# Mutating a minibinder against a GNAT family acetyltransferase

The binder covers a patch of a Pseudomonadota GNAT family acetyltransferase where helix ends and loops surround a few strand residues. This surface mixes nonpolar side chains with charged ones and exposed backbone.

Target sequence: MAIEIRAADEEDAGGISEVIVAALRTTNAKDYSQAVIEQVETSFSPSAVAVLIGKRMVFVALEGNTVIGTASLDGQVVRTVFVRPQSHGQGIGSLLMNTVEQTARRLGIETLSVPSSVTAELFYKRLGYSAVRETFHGEERTIVMERYLMSSDLA

Starting binder, a helical protein of 93 residues: PERRLFAQLREFRQLIRENEGNPRARRQIARQGLRWALRAFGIDPGRYAPILAAKNAREFRARLRAIFRSRLSPRERRRLLRLLVYLYRLFFQ

This is the structural model for those sequences.
Amino acid sequence: MAIEIRAADEEDAGGISEVIVAALRTTNAKDYSQAVIEQVETSFSPSAVAVLIGKRMVFVALEGNTVIGTASLDGQVVRTVFVRPQSHGQGIGSLLMNTVEQTARRLGIETLSVPSSVTAELFYKRLGYSAVRETFHGEERTIVMERYLMSSDLA
Amino acid sequence: PERRLFAQLREFRQLIRENEGNPRARRQIARQGLRWALRAFGIDPGRYAPILAAKNAREFRARLRAIFRSRLSPRERRRLLRLLVYLYRLFFQ
Repeated sequence: MAIEIRAADEEDAGGISEVIVAALRTTNAKDYSQAVIEQVETSFSPSAVAVLIGKRMVFVALEGNTVIGTASLDGQVVRTVFVRPQSHGQGIGSLLMNTVEQTARRLGIETLSVPSSVTAELFYKRLGYSAVRETFHGEERTIVMERYLMSSDLA
Repeated sequence: PERRLFAQLREFRQLIRENEGNPRARRQIARQGLRWALRAFGIDPGRYAPILAAKNAREFRARLRAIFRSRLSPRERRRLLRLLVYLYRLFFQ
């Protein structure tokens, strides 16, 4: 029952894809059209995720051998933070973000940025992120949030 | 700033050692380290692409020297240049 968090490898691409697709279909369905959901699912197919694992520092949260969450670090930008719908309420997102932040500190990254949805804004605020600007892709509002990291983990 | 530089250099070496069996993770650590080190040299992010386009470590070193500034001590400059060449080699393996 212990939750393990580690860097992803190529074998995790399928599990990561399943988490992202499940989260998008269940958590965000009322906020997006079916056509948008299908477009995003293509963007996170197992093969697309495998490419991302080669380009970003991708992490997985595991329960046993099952991927239940993911988050990634793309330079100083946090991307693709998703938790399996059945695993919500267990603090998995916070555990993933703690790992991303610890890794970022060790890499000398001083500020993390996350492009947040409206629905995720409160989650990041609770973790100490602050909104610094908004961007729009058509009608979709993205809230760019930032957190300044202290180098406490290096001591 | 010299103490902070050397502490960060130690951290990058530790991260690379911890990931010795994971070539993909090592490459990502090297990529981040390279970006960090170029910033420490005072190089604008917009100038990273020409520097990273070098075909080998010798050319990489030469491109760095061409834009080098004198704000660092000779010791800091030497240590940082060694790190940049080391990270460049890891990133392009």

Binder helix 1 initially lies against the target's R106 and L107, while helix 2 runs past target E10, G54 to M57, G75 and G108. Every structure and outcome here is a model's prediction of binding, with nothing measured. Each trial mutates the template, meaning the best binder so far, and is compared with it.

## Trial 1: R24->N/W36->F

R24->N/W36->F is predicted to be advantageous and becomes the template. In binder helix 2, R24 gives up its salt bridge to target E10, and the shorter N24 rests against target I53. W36 lies on target G108, whereas F36 only grazes L107 and G108. Binder N22 gains a hydrogen bond to the backbone of target A8, and binder I29 meets target M57. Smaller side chains may let the helix settle closer, though neither mutation is tested alone.

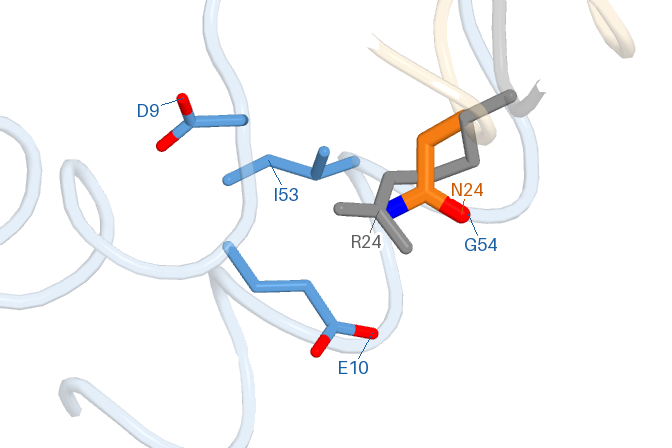
R24->N near target D9, E10, I53 and G54, with the old side chain gray, the new one orange and target residues blue. Here and below, any dashes link polar atoms that lie close in one sampled model; only those that persist from model to model count as bonds in the text.

## Trial 2: F12->I/Q28->N

F12->I/Q28->N scores above the template and replaces it. In helix 1, I12 keeps the phenylalanine's contact with target L107. In helix 2, Q28 hydrogen-bonds to the backbone of target G54 and lies along K55, R56 and M57. N28 instead bonds to the backbone of I53 and R56, still touching R56. Its shorter amide may fit this stretch of backbone better.

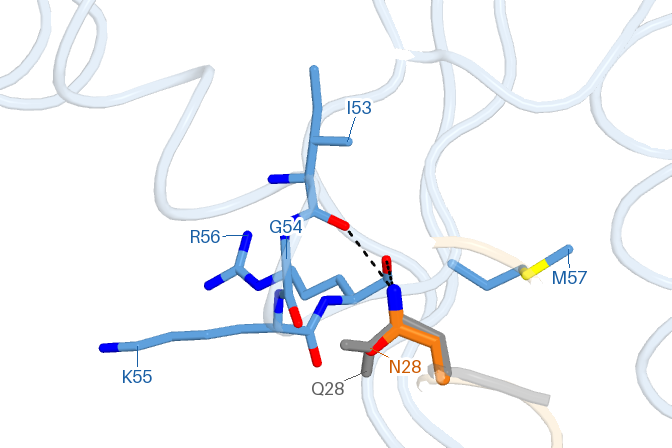
Q28->N beside target residues I53 to M57.

## Trial 3: Q32->M/F91->Q

With Q32->M/F91->Q the modelled interface improves greatly, and both mutations are kept. Q32 in helix 2 touches target L107, while M32 reaches both L107 and M57, plausibly giving these nonpolar residues a better partner. Position 91 in helix 5 has no lasting target contact either way. Binder Q8 and F36 leave target G108, with Q8 bonding to the L107 backbone and F36 meeting I109. Binder R39 gains a hydrogen bond to target Q76. Methionine is the likelier cause, but it is not isolated.

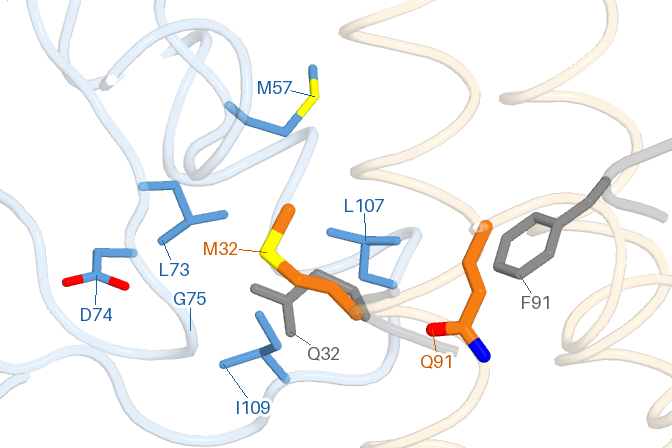
Q32->M/F91->Q, with target M57, L73, D74, G75, L107 and I109.

## Trial 4: L15->F/N28->Q

L15->F/N28->Q ranks lower and is dropped. In helix 1, F15 adds target T103 to the leucine's contacts with R106 and L107. Q28 returns to the target's G54 backbone, giving up the bonds to I53 and R56. This agrees with a preference for asparagine at 28, although the bulkier ring at 15 could also be responsible.

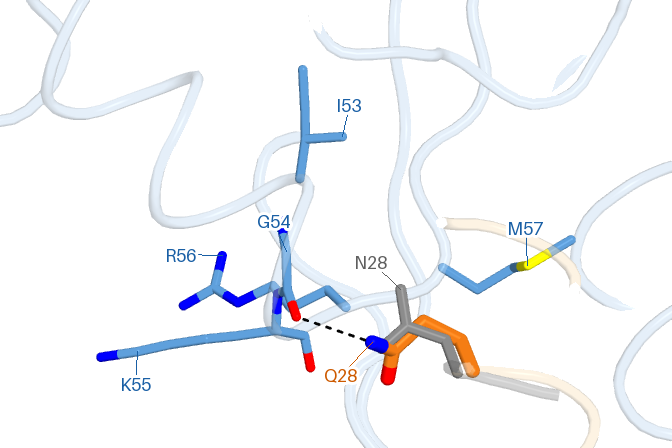
N28->Q alongside target residues I53 to M57.

## Trial 5: Q8->L/D44->S/S73->G

Q8->L/D44->S/S73->G ranks higher and is the new template. Q8 in helix 1 hydrogen-bonds to the backbone of target R106 and L107, whereas L8 lies against L107 and G108. Nonpolar cover of this helix end may be worth more than those bonds. Binder loop positions 44 and 73 stay clear of the target, though an indirect contribution is possible.

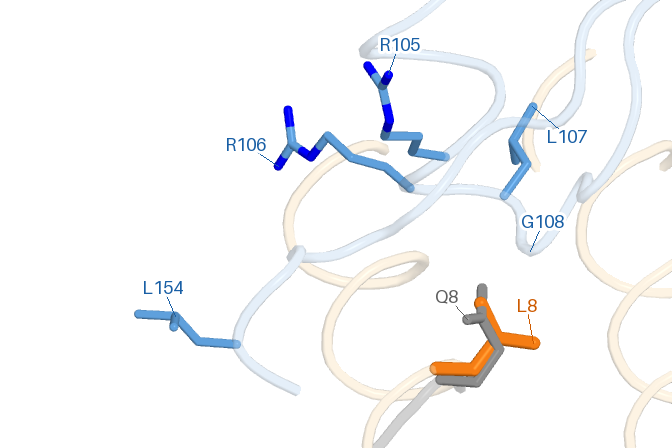
Q8->L with target R105, R106, L107, G108 and L154.

## Trial 6: R13->A/N56->T/R65->A

R13->A/N56->T/R65->A is predicted to be tolerated, with no gain, so the template stands. These binder positions, in helix 1, a loop and helix 4, have no persistent target contact before or after. Binder N22 picks up a backbone hydrogen bond to target A7 and touches D9, to no evident benefit.

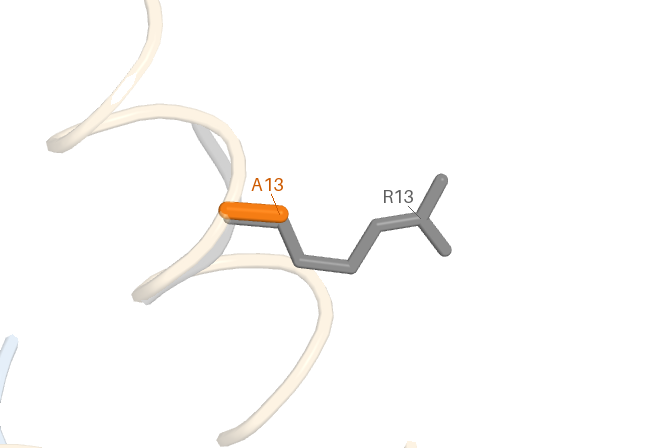
R13->A, with no target residue near enough to draw.

## Trial 7: A53->G/L87->M

A53->G/L87->M scores far below the template and is discarded. The model can no longer place the binder with confidence. Neither binder A53 in helix 3 nor L87 in helix 5 holds onto the target in the template, so contacts do not explain this. Glycine tends to destabilize helices and may weaken the fold.

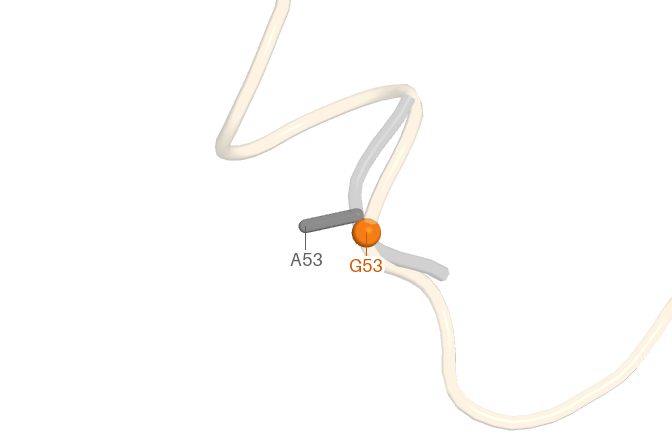
A53->G overlaid on the template's pose, with no target residue within drawing range.

## Trial 8: E18->N/I29->E

E18->N/I29->E is predicted to be severely damaging and is not kept. In the template, E18 in helix 1 forms a salt bridge with target R106, and I29 in helix 2 sits against target M57. The variant has no reliable binding position. Removing the charge pair or putting a carboxylate beside methionine could each account for that.

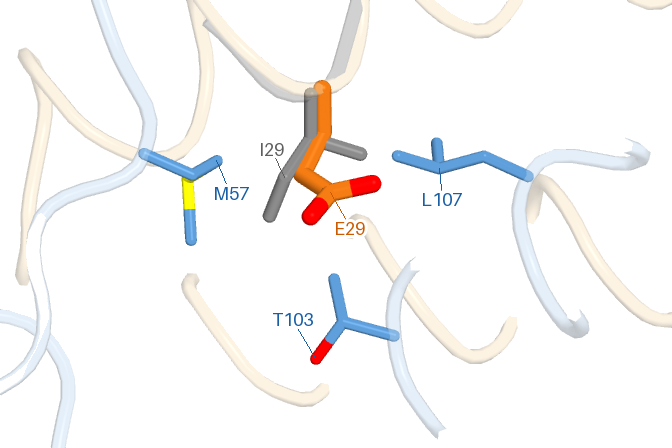
I29->E overlaid on the template's pose, near target M57, T103 and L107.

## Trial 9: R63->L/L83->Y/L87->M

R63->L/L83->Y/L87->M ranks level with the template, which stays. These positions in binder helices 4 and 5 remain off the interface. Since L87->M is tolerated here, A53->G becomes the likelier cause of the loss in trial 7.

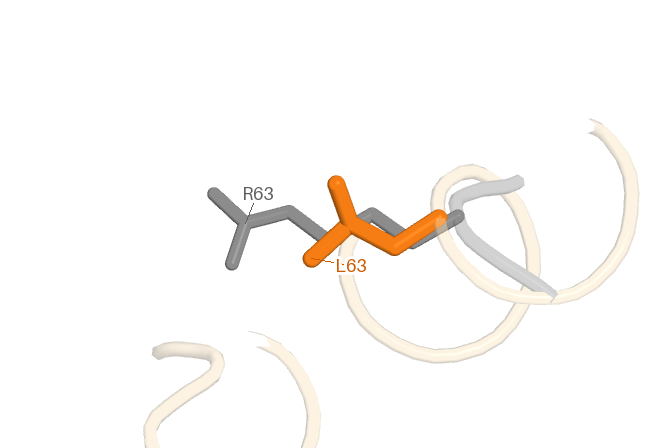
R63->L, too far from the target for any of its residues to appear.

## Trial 10: L15->F/R31->E

Under L15->F/R31->E the modelled interface deteriorates sharply, and the pair is rejected. Template L15 lies on target R106 and L107, while R31 in helix 2 only brushes G54 and K55. The variant's placement is too uncertain to assign contacts. Both variants carrying F15 have fallen back, suggesting the ring is too bulky, but neither isolates it.

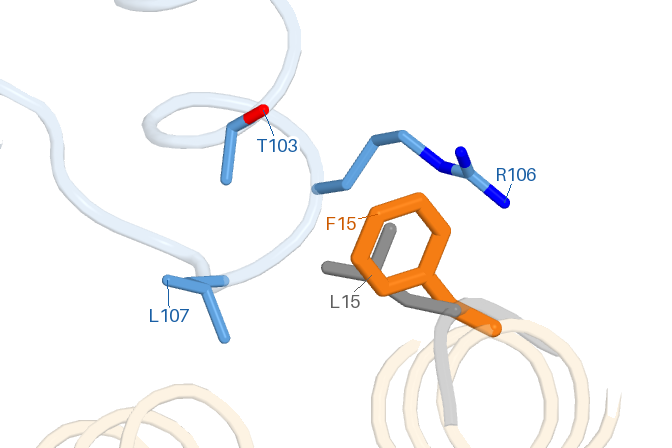
L15->F overlaid on the template's pose, beside target T103, R106 and L107.

## Trial 11: I12->L/F36->L

I12->L/F36->L ranks far lower, leaving the template in place. Binder position 12 still touches target L107. F36 covers target G75 and I109, whereas L36 meets L107 and I109. Binder M32 shifts from target M57 toward L73 and G75, and binder L8 loses target G108. Both mutations preserve nonpolar character, so side-chain shape probably matters here.

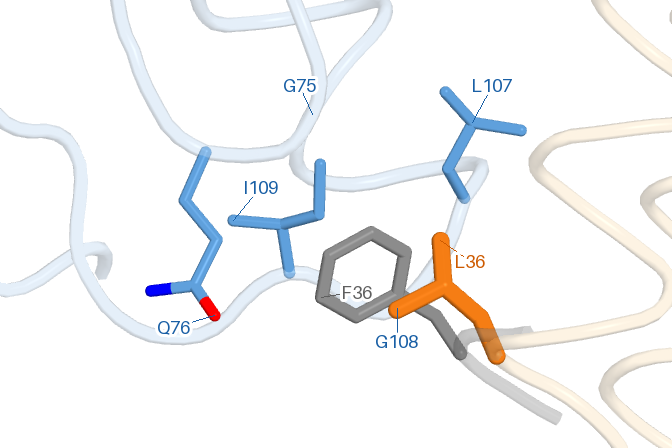
F36->L among target G75, Q76, L107, G108 and I109.

## Trial 12: R31->E/R35->K

R31->E/R35->K scores below the template and is set aside. In helix 2, E31 loses the arginine's faint contact with target G54 and K55, and position 35 makes no lasting contact with either side chain. Binder N28 also slips off target M57. The charge reversal may shift the helix, although these small changes explain little.

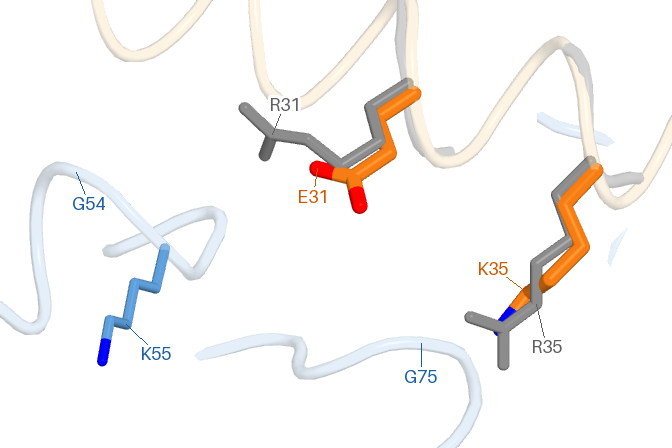
R31->E/R35->K with target G54, K55 and G75.

## Trial 13: E11->D/L15->R/N22->G

E11->D/L15->R/N22->G is predicted to be highly damaging and goes no further. No dependable complex emerges. In the template, binder E11 lies along target R106 and forms a salt bridge with it, L15 covers R106 and L107, and loop residue N22 bonds to the target's A8 backbone. Aspartate shortens the reach, arginine brings like charge beside R106, and glycine removes the amide. Any of these could contribute.

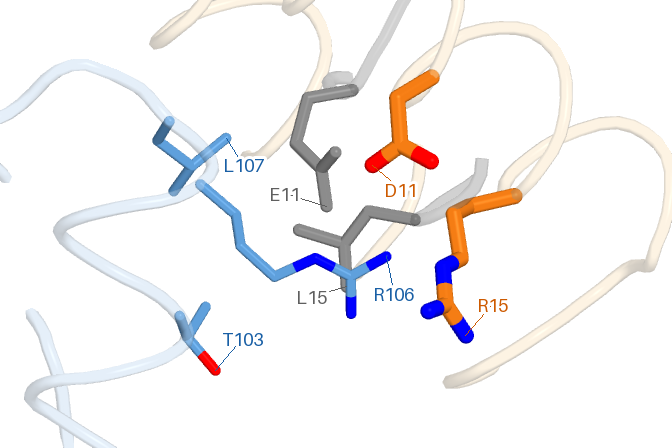
L15->R and E11->D overlaid on the template's pose, near target T103, R106 and L107.

## Trial 14: R31->H/M32->N

The modelled interface deteriorates with R31->H/M32->N, so neither is kept. H31 loses the light contact with target G54 and K55. Where M32 spans target M57 and L107, N32 only skims G75 and L107, and binder N28 again leaves M57. A short polar residue probably fills this nonpolar site poorly, though losing R31 may matter too.

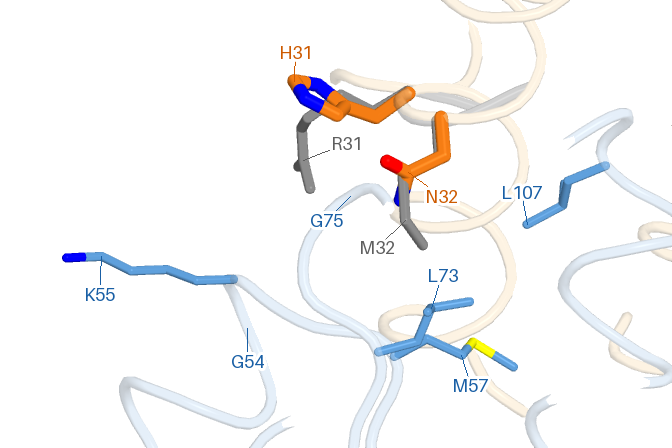
M32->N and R31->H with target G54, K55, M57, L73, G75 and L107.

## Trial 15: A25->M/L52->V/F68->V

A25->M/L52->V/F68->V scores about the same as the template and is not adopted. In helix 2, A25 touches target M57, and M25 extends to A7 and F59 as well. However, binder N28 no longer lies against target R56, and M32 loses target L107, which may cancel the gain. Positions 52 and 68, in binder helices 3 and 4, stay away from the target.

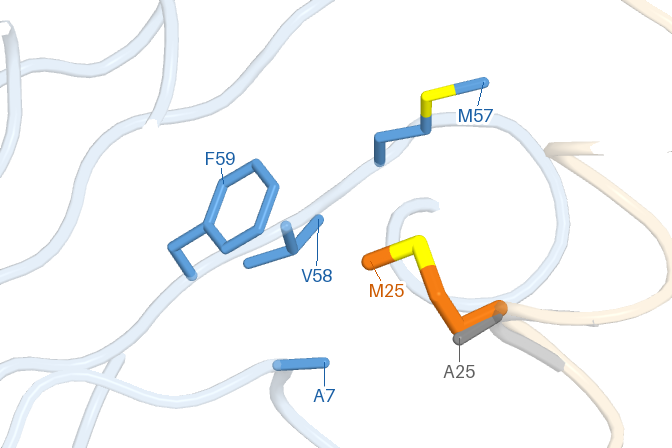
A25->M beside target A7, M57, V58 and F59.

## The best design and what the target wants

The best design comes from trial 5 and carries Q8->L/F12->I/R24->N/Q28->N/Q32->M/W36->F/D44->S/S73->G/F91->Q. It ranks far above the start, and its interface is predicted with confidence.

Final sequence: PERRLFALLREIRQLIRENEGNPNARRNIARMGLRFALRAFGISPGRYAPILAAKNAREFRARLRAIFRSRLGPRERRRLLRLLVYLYRLQFQ

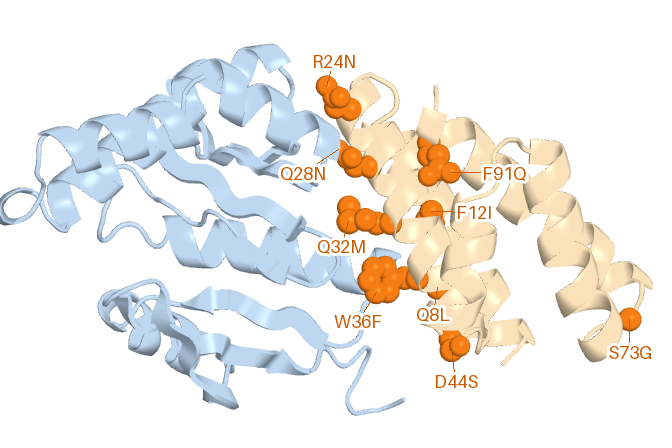
The final complex, with the target pale blue, the binder pale orange and side chains that differ from the start as orange spheres.

The predictions favor nonpolar cover over target L107 and M57. Binder L8, I12 and L15 surround L107, A25 and I29 meet M57, and the long, flexible M32 joins the two patches. The ring of binder F36 covers target G75 and I109. Around these, the favored design pairs glutamates 11 and 18 with target R106, rests N24 on target I53, and uses the short amides of N22 and N28 to bond to the target backbone at A8, I53 and R56.

The predictions disfavor variants with phenylalanine or arginine at binder position 15, glutamate at 29, a short polar residue at 32, leucines at both 12 and 36, a replacement for R31, or glycine at 53 in helix 3. Because every trial combines mutations, these single-position preferences remain inferences.